Student: How does a binder grip a site where greasy helical side chains lie among lysines and glutamates, beside a loop rich in glycine?

Tutor: It has to cover the nonpolar surface while leaving polar groups with partners or water. Here a nanobody faces that problem on a GYD domain-containing protein from Chloroflexota. Every structure and outcome we discuss is computed, with no assay behind it.

Student: These are the sequences, each numbered sequentially rather than by an antibody scheme.

Target: MMATYLVLVKMTGGGAGVDSEPMKDAIAGGAPKSRKLIEQHGGKLIEIYLTMGQFDGAAIVEFPDDLSCTQAMLAWSEFGVHTETLRAYPEEEWGAIAAGI

Starting nanobody: QVQLQESGGGLVQPGGSLRLSCAASGRTLSRYAASWFRQAPGKEREFVAVAGRLSDFTFYADSVQGRFTVSRDDAKNTVYLQMNSLKPEDTAVYYCAIGNLSWGNPKVKYWGQGTQVTVSA

How do they meet?

Tutor: The binder's CDR2 lies against the target's helices, around Lys33, Lys36, Leu37, Glu78 and Phe79. From CDR3, Trp103 nestles among target residues including Met11 and Ala26, while Ser102, Asn105 and Lys107 engage the target's Asp25. Each mutant is built on, and compared with, the best design so far, which we call the reference.

Student: What does R53Q do in CDR2?

Tutor: It ranks far worse. The binder's Arg53 hydrogen-bonds through its backbone to the target's Glu78, whereas the mutant has no reliable binding pose. Glutamine has the same backbone, so that contact doesn't explain the loss.

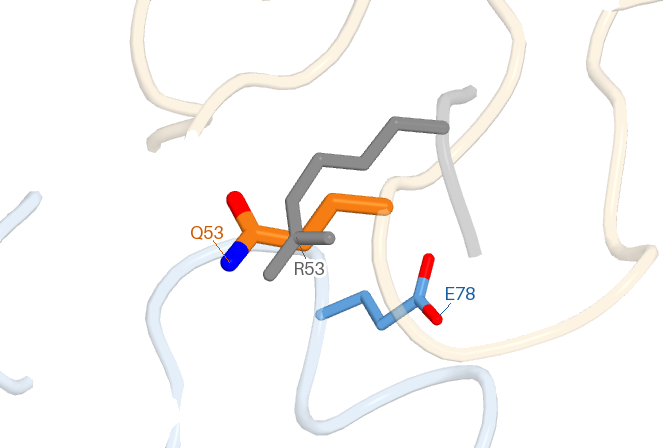
R53Q near the target's Glu78, with the old side chain gray, the new one orange and target residues blue. Throughout, dashed lines are the polar contacts of just the one model drawn; the text follows the consensus of the predictions, so the two can differ.

Student: And N105S, in CDR3?

Tutor: Predicted binding is stronger, and this mutant becomes the reference. Asn105 hydrogen-bonded to the target's Lys33 and the backbone of Asp25; Ser105 bonds instead to Ser20 and Glu21 in the target's loop. The pose shifts, and the binder's Ser102 and Trp103 leave Asp25. Its framework Phe37 now meets the target's Ser20, and its Asn100 reaches Gly14. The small hydroxyl side chain may suit this closer approach to the loop.

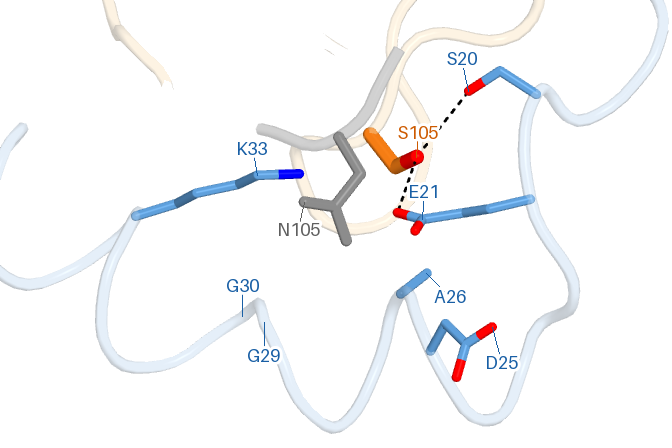
N105S with the target's Ser20, Glu21, Asp25 and Lys33.

Student: What about N100K, at one of those new contacts?

Tutor: The modelled interface deteriorates sharply, leaving no dependable pose. Asn100 rests against the target's Gly14 and hydrogen-bonds to its backbone. A short amide suits exposed backbone, and lysine probably puts its polar end too far out.

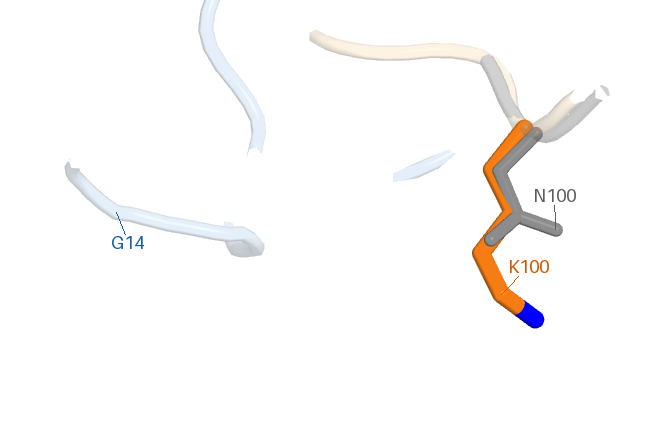
N100K beside the target's Gly14.

Student: How does L101Y fare next door?

Tutor: Much worse than the reference, with no clear placement of the binder. Leu101 lies against the target's Phe79 and shares a backbone hydrogen bond with Gly80. A rigid ring tipped with a hydroxyl may not fit where the branched leucine does.

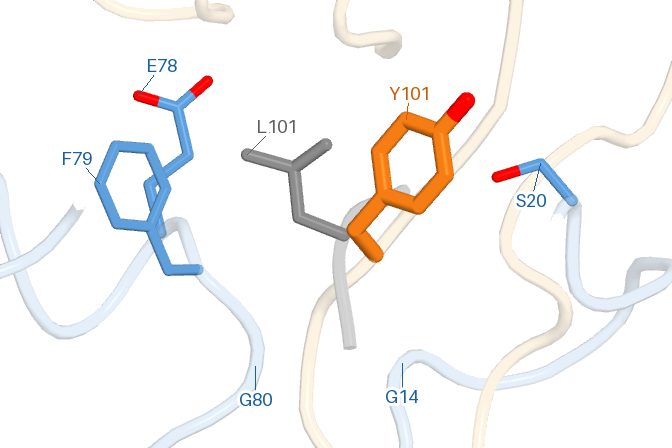
L101Y laid onto the reference pose, near the target's Glu78, Phe79 and Gly80.

Student: Back in CDR2, what happens with F59N?

Tutor: It is predicted to be very harmful. The ring of Phe59 lies on the target's Lys33 and Lys36, and with asparagine the pose becomes uncertain. Lysine has a long hydrocarbon stem beneath its charge, which a small amide would cover poorly.

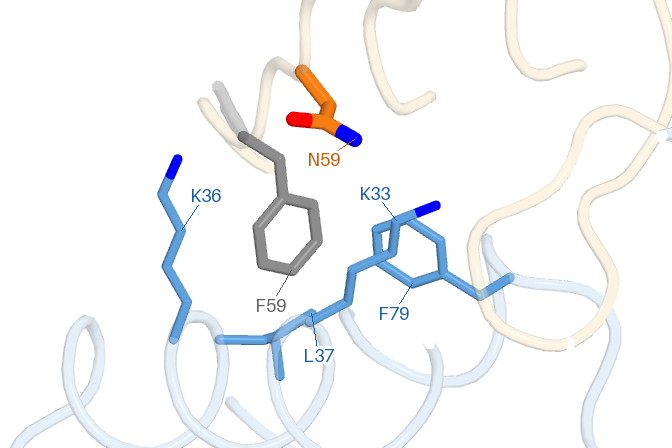
F59N with the target's Lys33, Lys36, Leu37 and Phe79.

Student: What is the effect of G104R?

Tutor: Predicted binding is far weaker, and no convincing complex forms. The backbone of the binder's Gly104 hydrogen-bonds to the target's Lys33 and Phe79. Arginine could crowd that close approach, bring like charge near Lys33, or disfavor a turn that glycine makes easily.

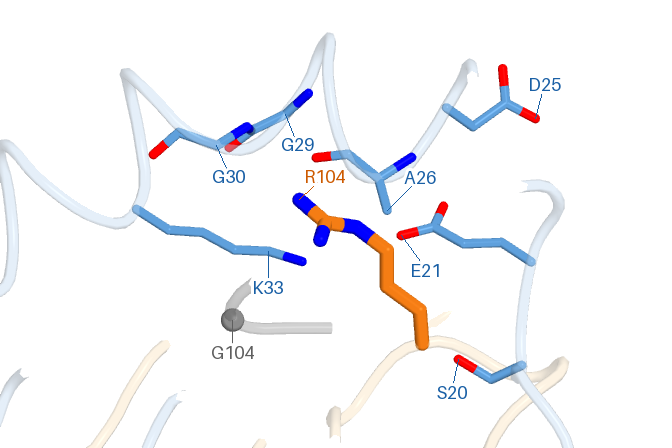
G104R laid onto the reference pose, near the target's Glu21, Asp25 and Lys33.

Student: And R53N, with a shorter amide than glutamine?

Tutor: This also ranks far worse, without a trustworthy pose. Arg53's contact is still just its backbone bond to the target's Glu78. Both amides remove a positive charge near that glutamate, which might matter, but the contacts don't establish it.

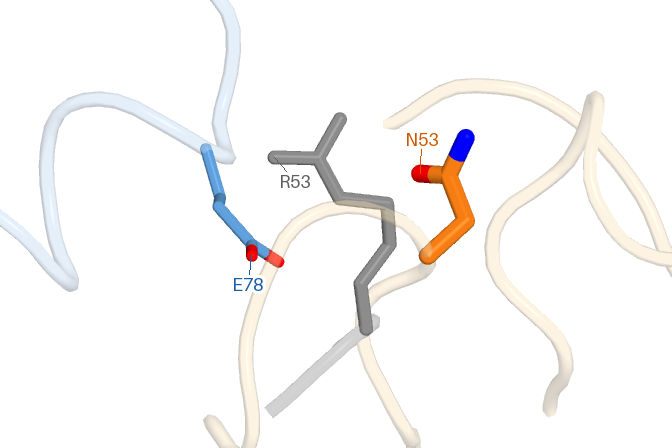
R53N near the target's Glu78.

Student: What if position 101 shrinks, with L101A?

Tutor: The modelled interface deteriorates greatly, and the binder has no settled position. Alanine could in principle keep the backbone bond to the target's Gly80, but its methyl group probably cannot replace leucine against Phe79.

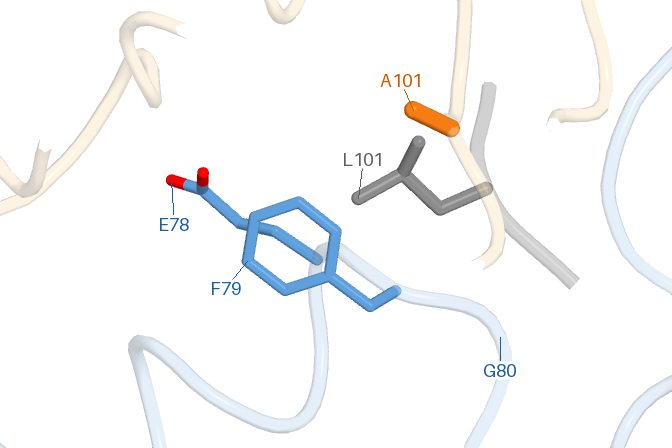
L101A with the target's Glu78, Phe79 and Gly80.

Student: F59I keeps that side chain nonpolar. How does it compare?

Tutor: It ranks far below the reference and yields no credible pose. Along with asparagine, this suggests that the target's Lys33 and Lys36 need more than greasiness, perhaps the broad, flat face that Phe59 offers.

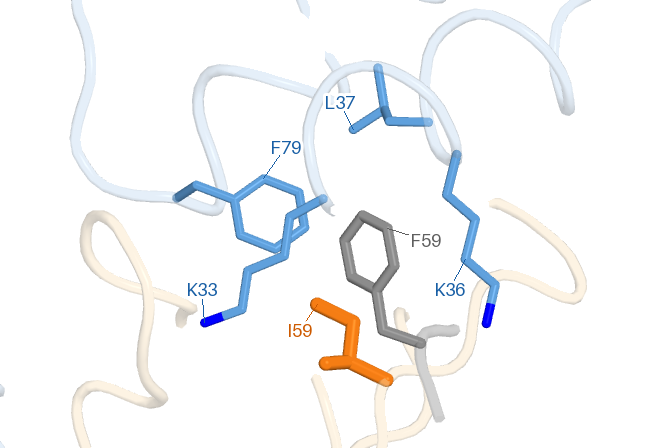
F59I with the target's Lys33, Lys36, Leu37 and Phe79.

Student: What about F57E, also in CDR2?

Tutor: Predicted binding is much weaker, with the pose unresolved. Phe57 sits against the target's Leu37 and Phe79. Although lysines are nearby, a carboxylate on this nonpolar patch would probably lose water without gaining a good partner.

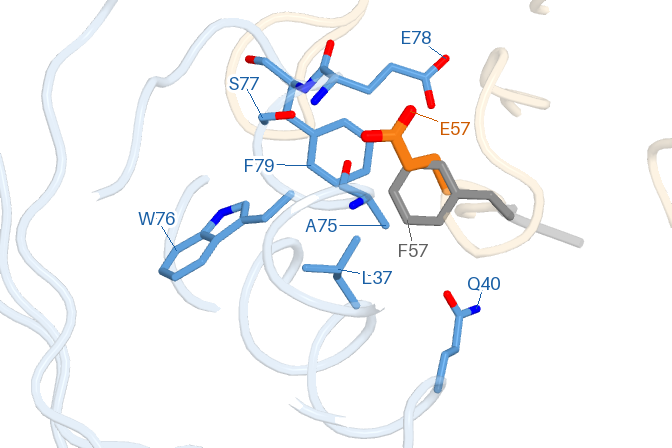
F57E laid onto the reference pose, near the target's Leu37, Glu78 and Phe79.

Student: And L101G?

Tutor: That is predicted to be strongly harmful, again with no firm pose. Glycine removes the side chain that touches the target's Phe79 and may loosen the backbone facing Gly80. With tyrosine and alanine also ranking far worse, leucine's size and shape seem to matter.

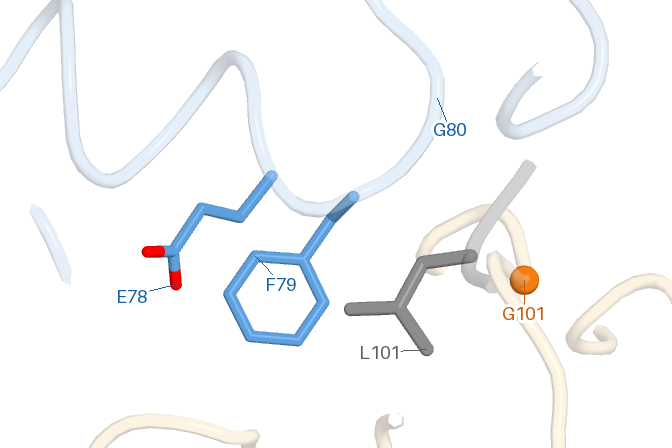
L101G with the target's Glu78, Phe79 and Gly80.

Student: Further along CDR3, what does P106V do?

Tutor: The mutant ranks far worse and cannot be placed with confidence. Pro106 hydrogen-bonds through its backbone to the target's Ser20. Valine has the same carbonyl, so I infer that proline's ring helps by holding it in position.

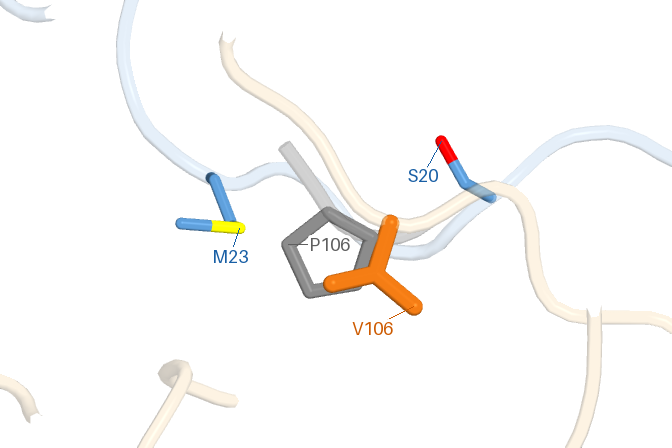
P106V with the target's Ser20 and Met23.

Student: How about G52I in CDR2?

Tutor: The modelled interface deteriorates badly, leaving no reliable arrangement. Gly52 only grazes the target's Glu78, so direct contact explains little. A branched side chain might distort CDR2 or obstruct its neighbors' backbone bonds to that glutamate.

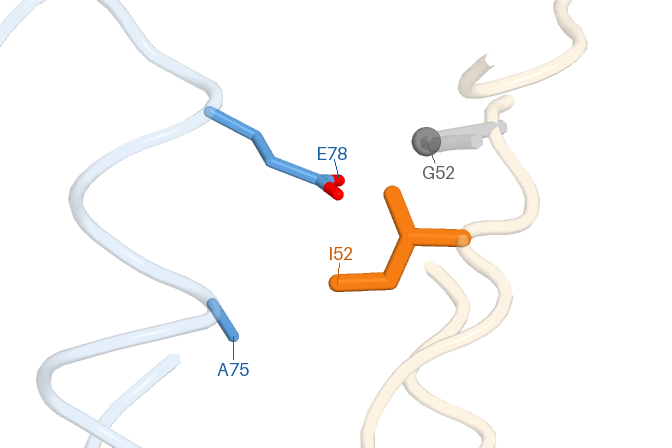
G52I near the target's Ala75 and Glu78.

Student: What comes of F59W?

Tutor: It ranks far better and is carried forward alongside N105S. Trp59 retains phenylalanine's contacts with the target's Lys33 and Lys36 and extends to Pro32. The wider ring plausibly covers more of this helix, consistent with the poor showing of asparagine and isoleucine. The gain comes even though the binder's Gly104 loses its backbone bonds to Lys33 and Phe79, so those bonds alone may not explain the G104R result.

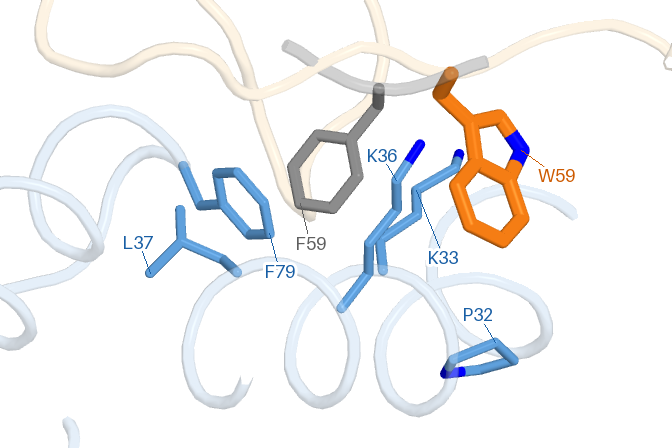
F59W with the target's Pro32, Lys33, Lys36, Leu37 and Phe79.

Student: And the same exchange nearby, F57W?

Tutor: It is predicted to be helpful and joins the reference. Phe57 by now touches the target's Lys33, Lys36, Leu37 and Phe79. Trp57 keeps all of these and adds a hydrogen bond to the backbone of Lys33. Its ring NH seems to supply a polar partner without sacrificing the nonpolar cover that glutamate lacks.

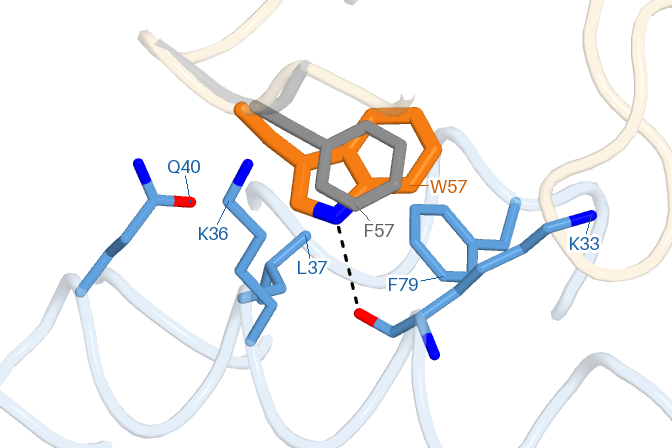
F57W with the target's Lys33, Lys36, Leu37 and Phe79.

Student: What does P106I do on that background?

Tutor: Predicted binding is far weaker, and the pose is no longer well defined. Pro106 still bonds through its backbone to the target's Ser20. Neither isoleucine nor valine stands in for it, which points to proline's constrained backbone rather than its hydrocarbon character.

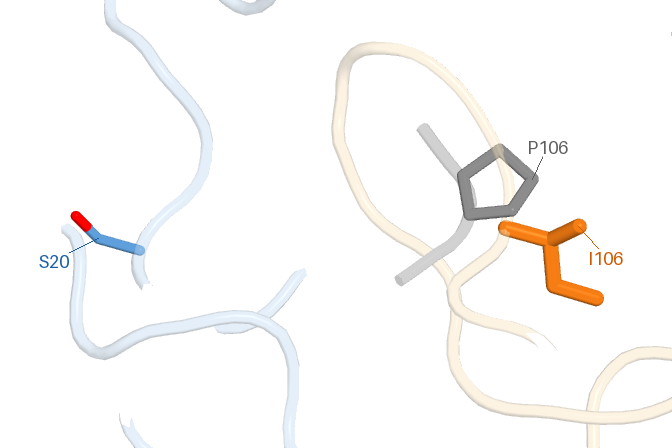
P106I beside the target's Ser20.

Student: Which design comes out best overall?

Tutor: The one carrying N105S+F59W+F57W, which ranks far better than the start and has a confidently predicted interface.

Final nanobody: QVQLQESGGGLVQPGGSLRLSCAASGRTLSRYAASWFRQAPGKEREFVAVAGRLSDWTWYADSVQGRFTVSRDDAKNTVYLQMNSLKPEDTAVYYCAIGNLSWGSPKVKYWGQGTQVTVSA

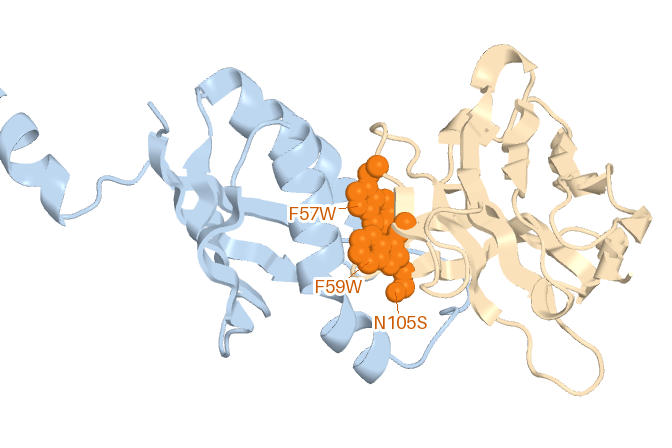
The final complex, with the target pale blue, the binder pale orange and side chains that differ from the start as orange spheres.

Student: So what does this target want from a binder?

Tutor: The predictions favor broad aromatic rings at binder positions 57 and 59, tryptophan being the best tried, to cover the target's Pro32, Lys33, Lys36, Leu37 and Phe79. They favor leucine at 101 against Phe79. The binder's Trp103 sits among the target's Met11, Ala26, Ile27 and Leu50, though no mutant tests it.

Along the target's loop, they favor compact polar side chains, with Asn100 at Gly14 and Ser105 at Glu21, and a rigid Pro106 presenting its backbone to Ser20. Near the target's Glu78, they favor keeping Arg53, for reasons that remain unclear.

The changes to avoid, by these predictions, are bulk at the binder's Gly52 and Gly104, lysine at 100, an acid at 57, loss of the ring at 59 or 106, and either shrinking Leu101 or swapping it for tyrosine.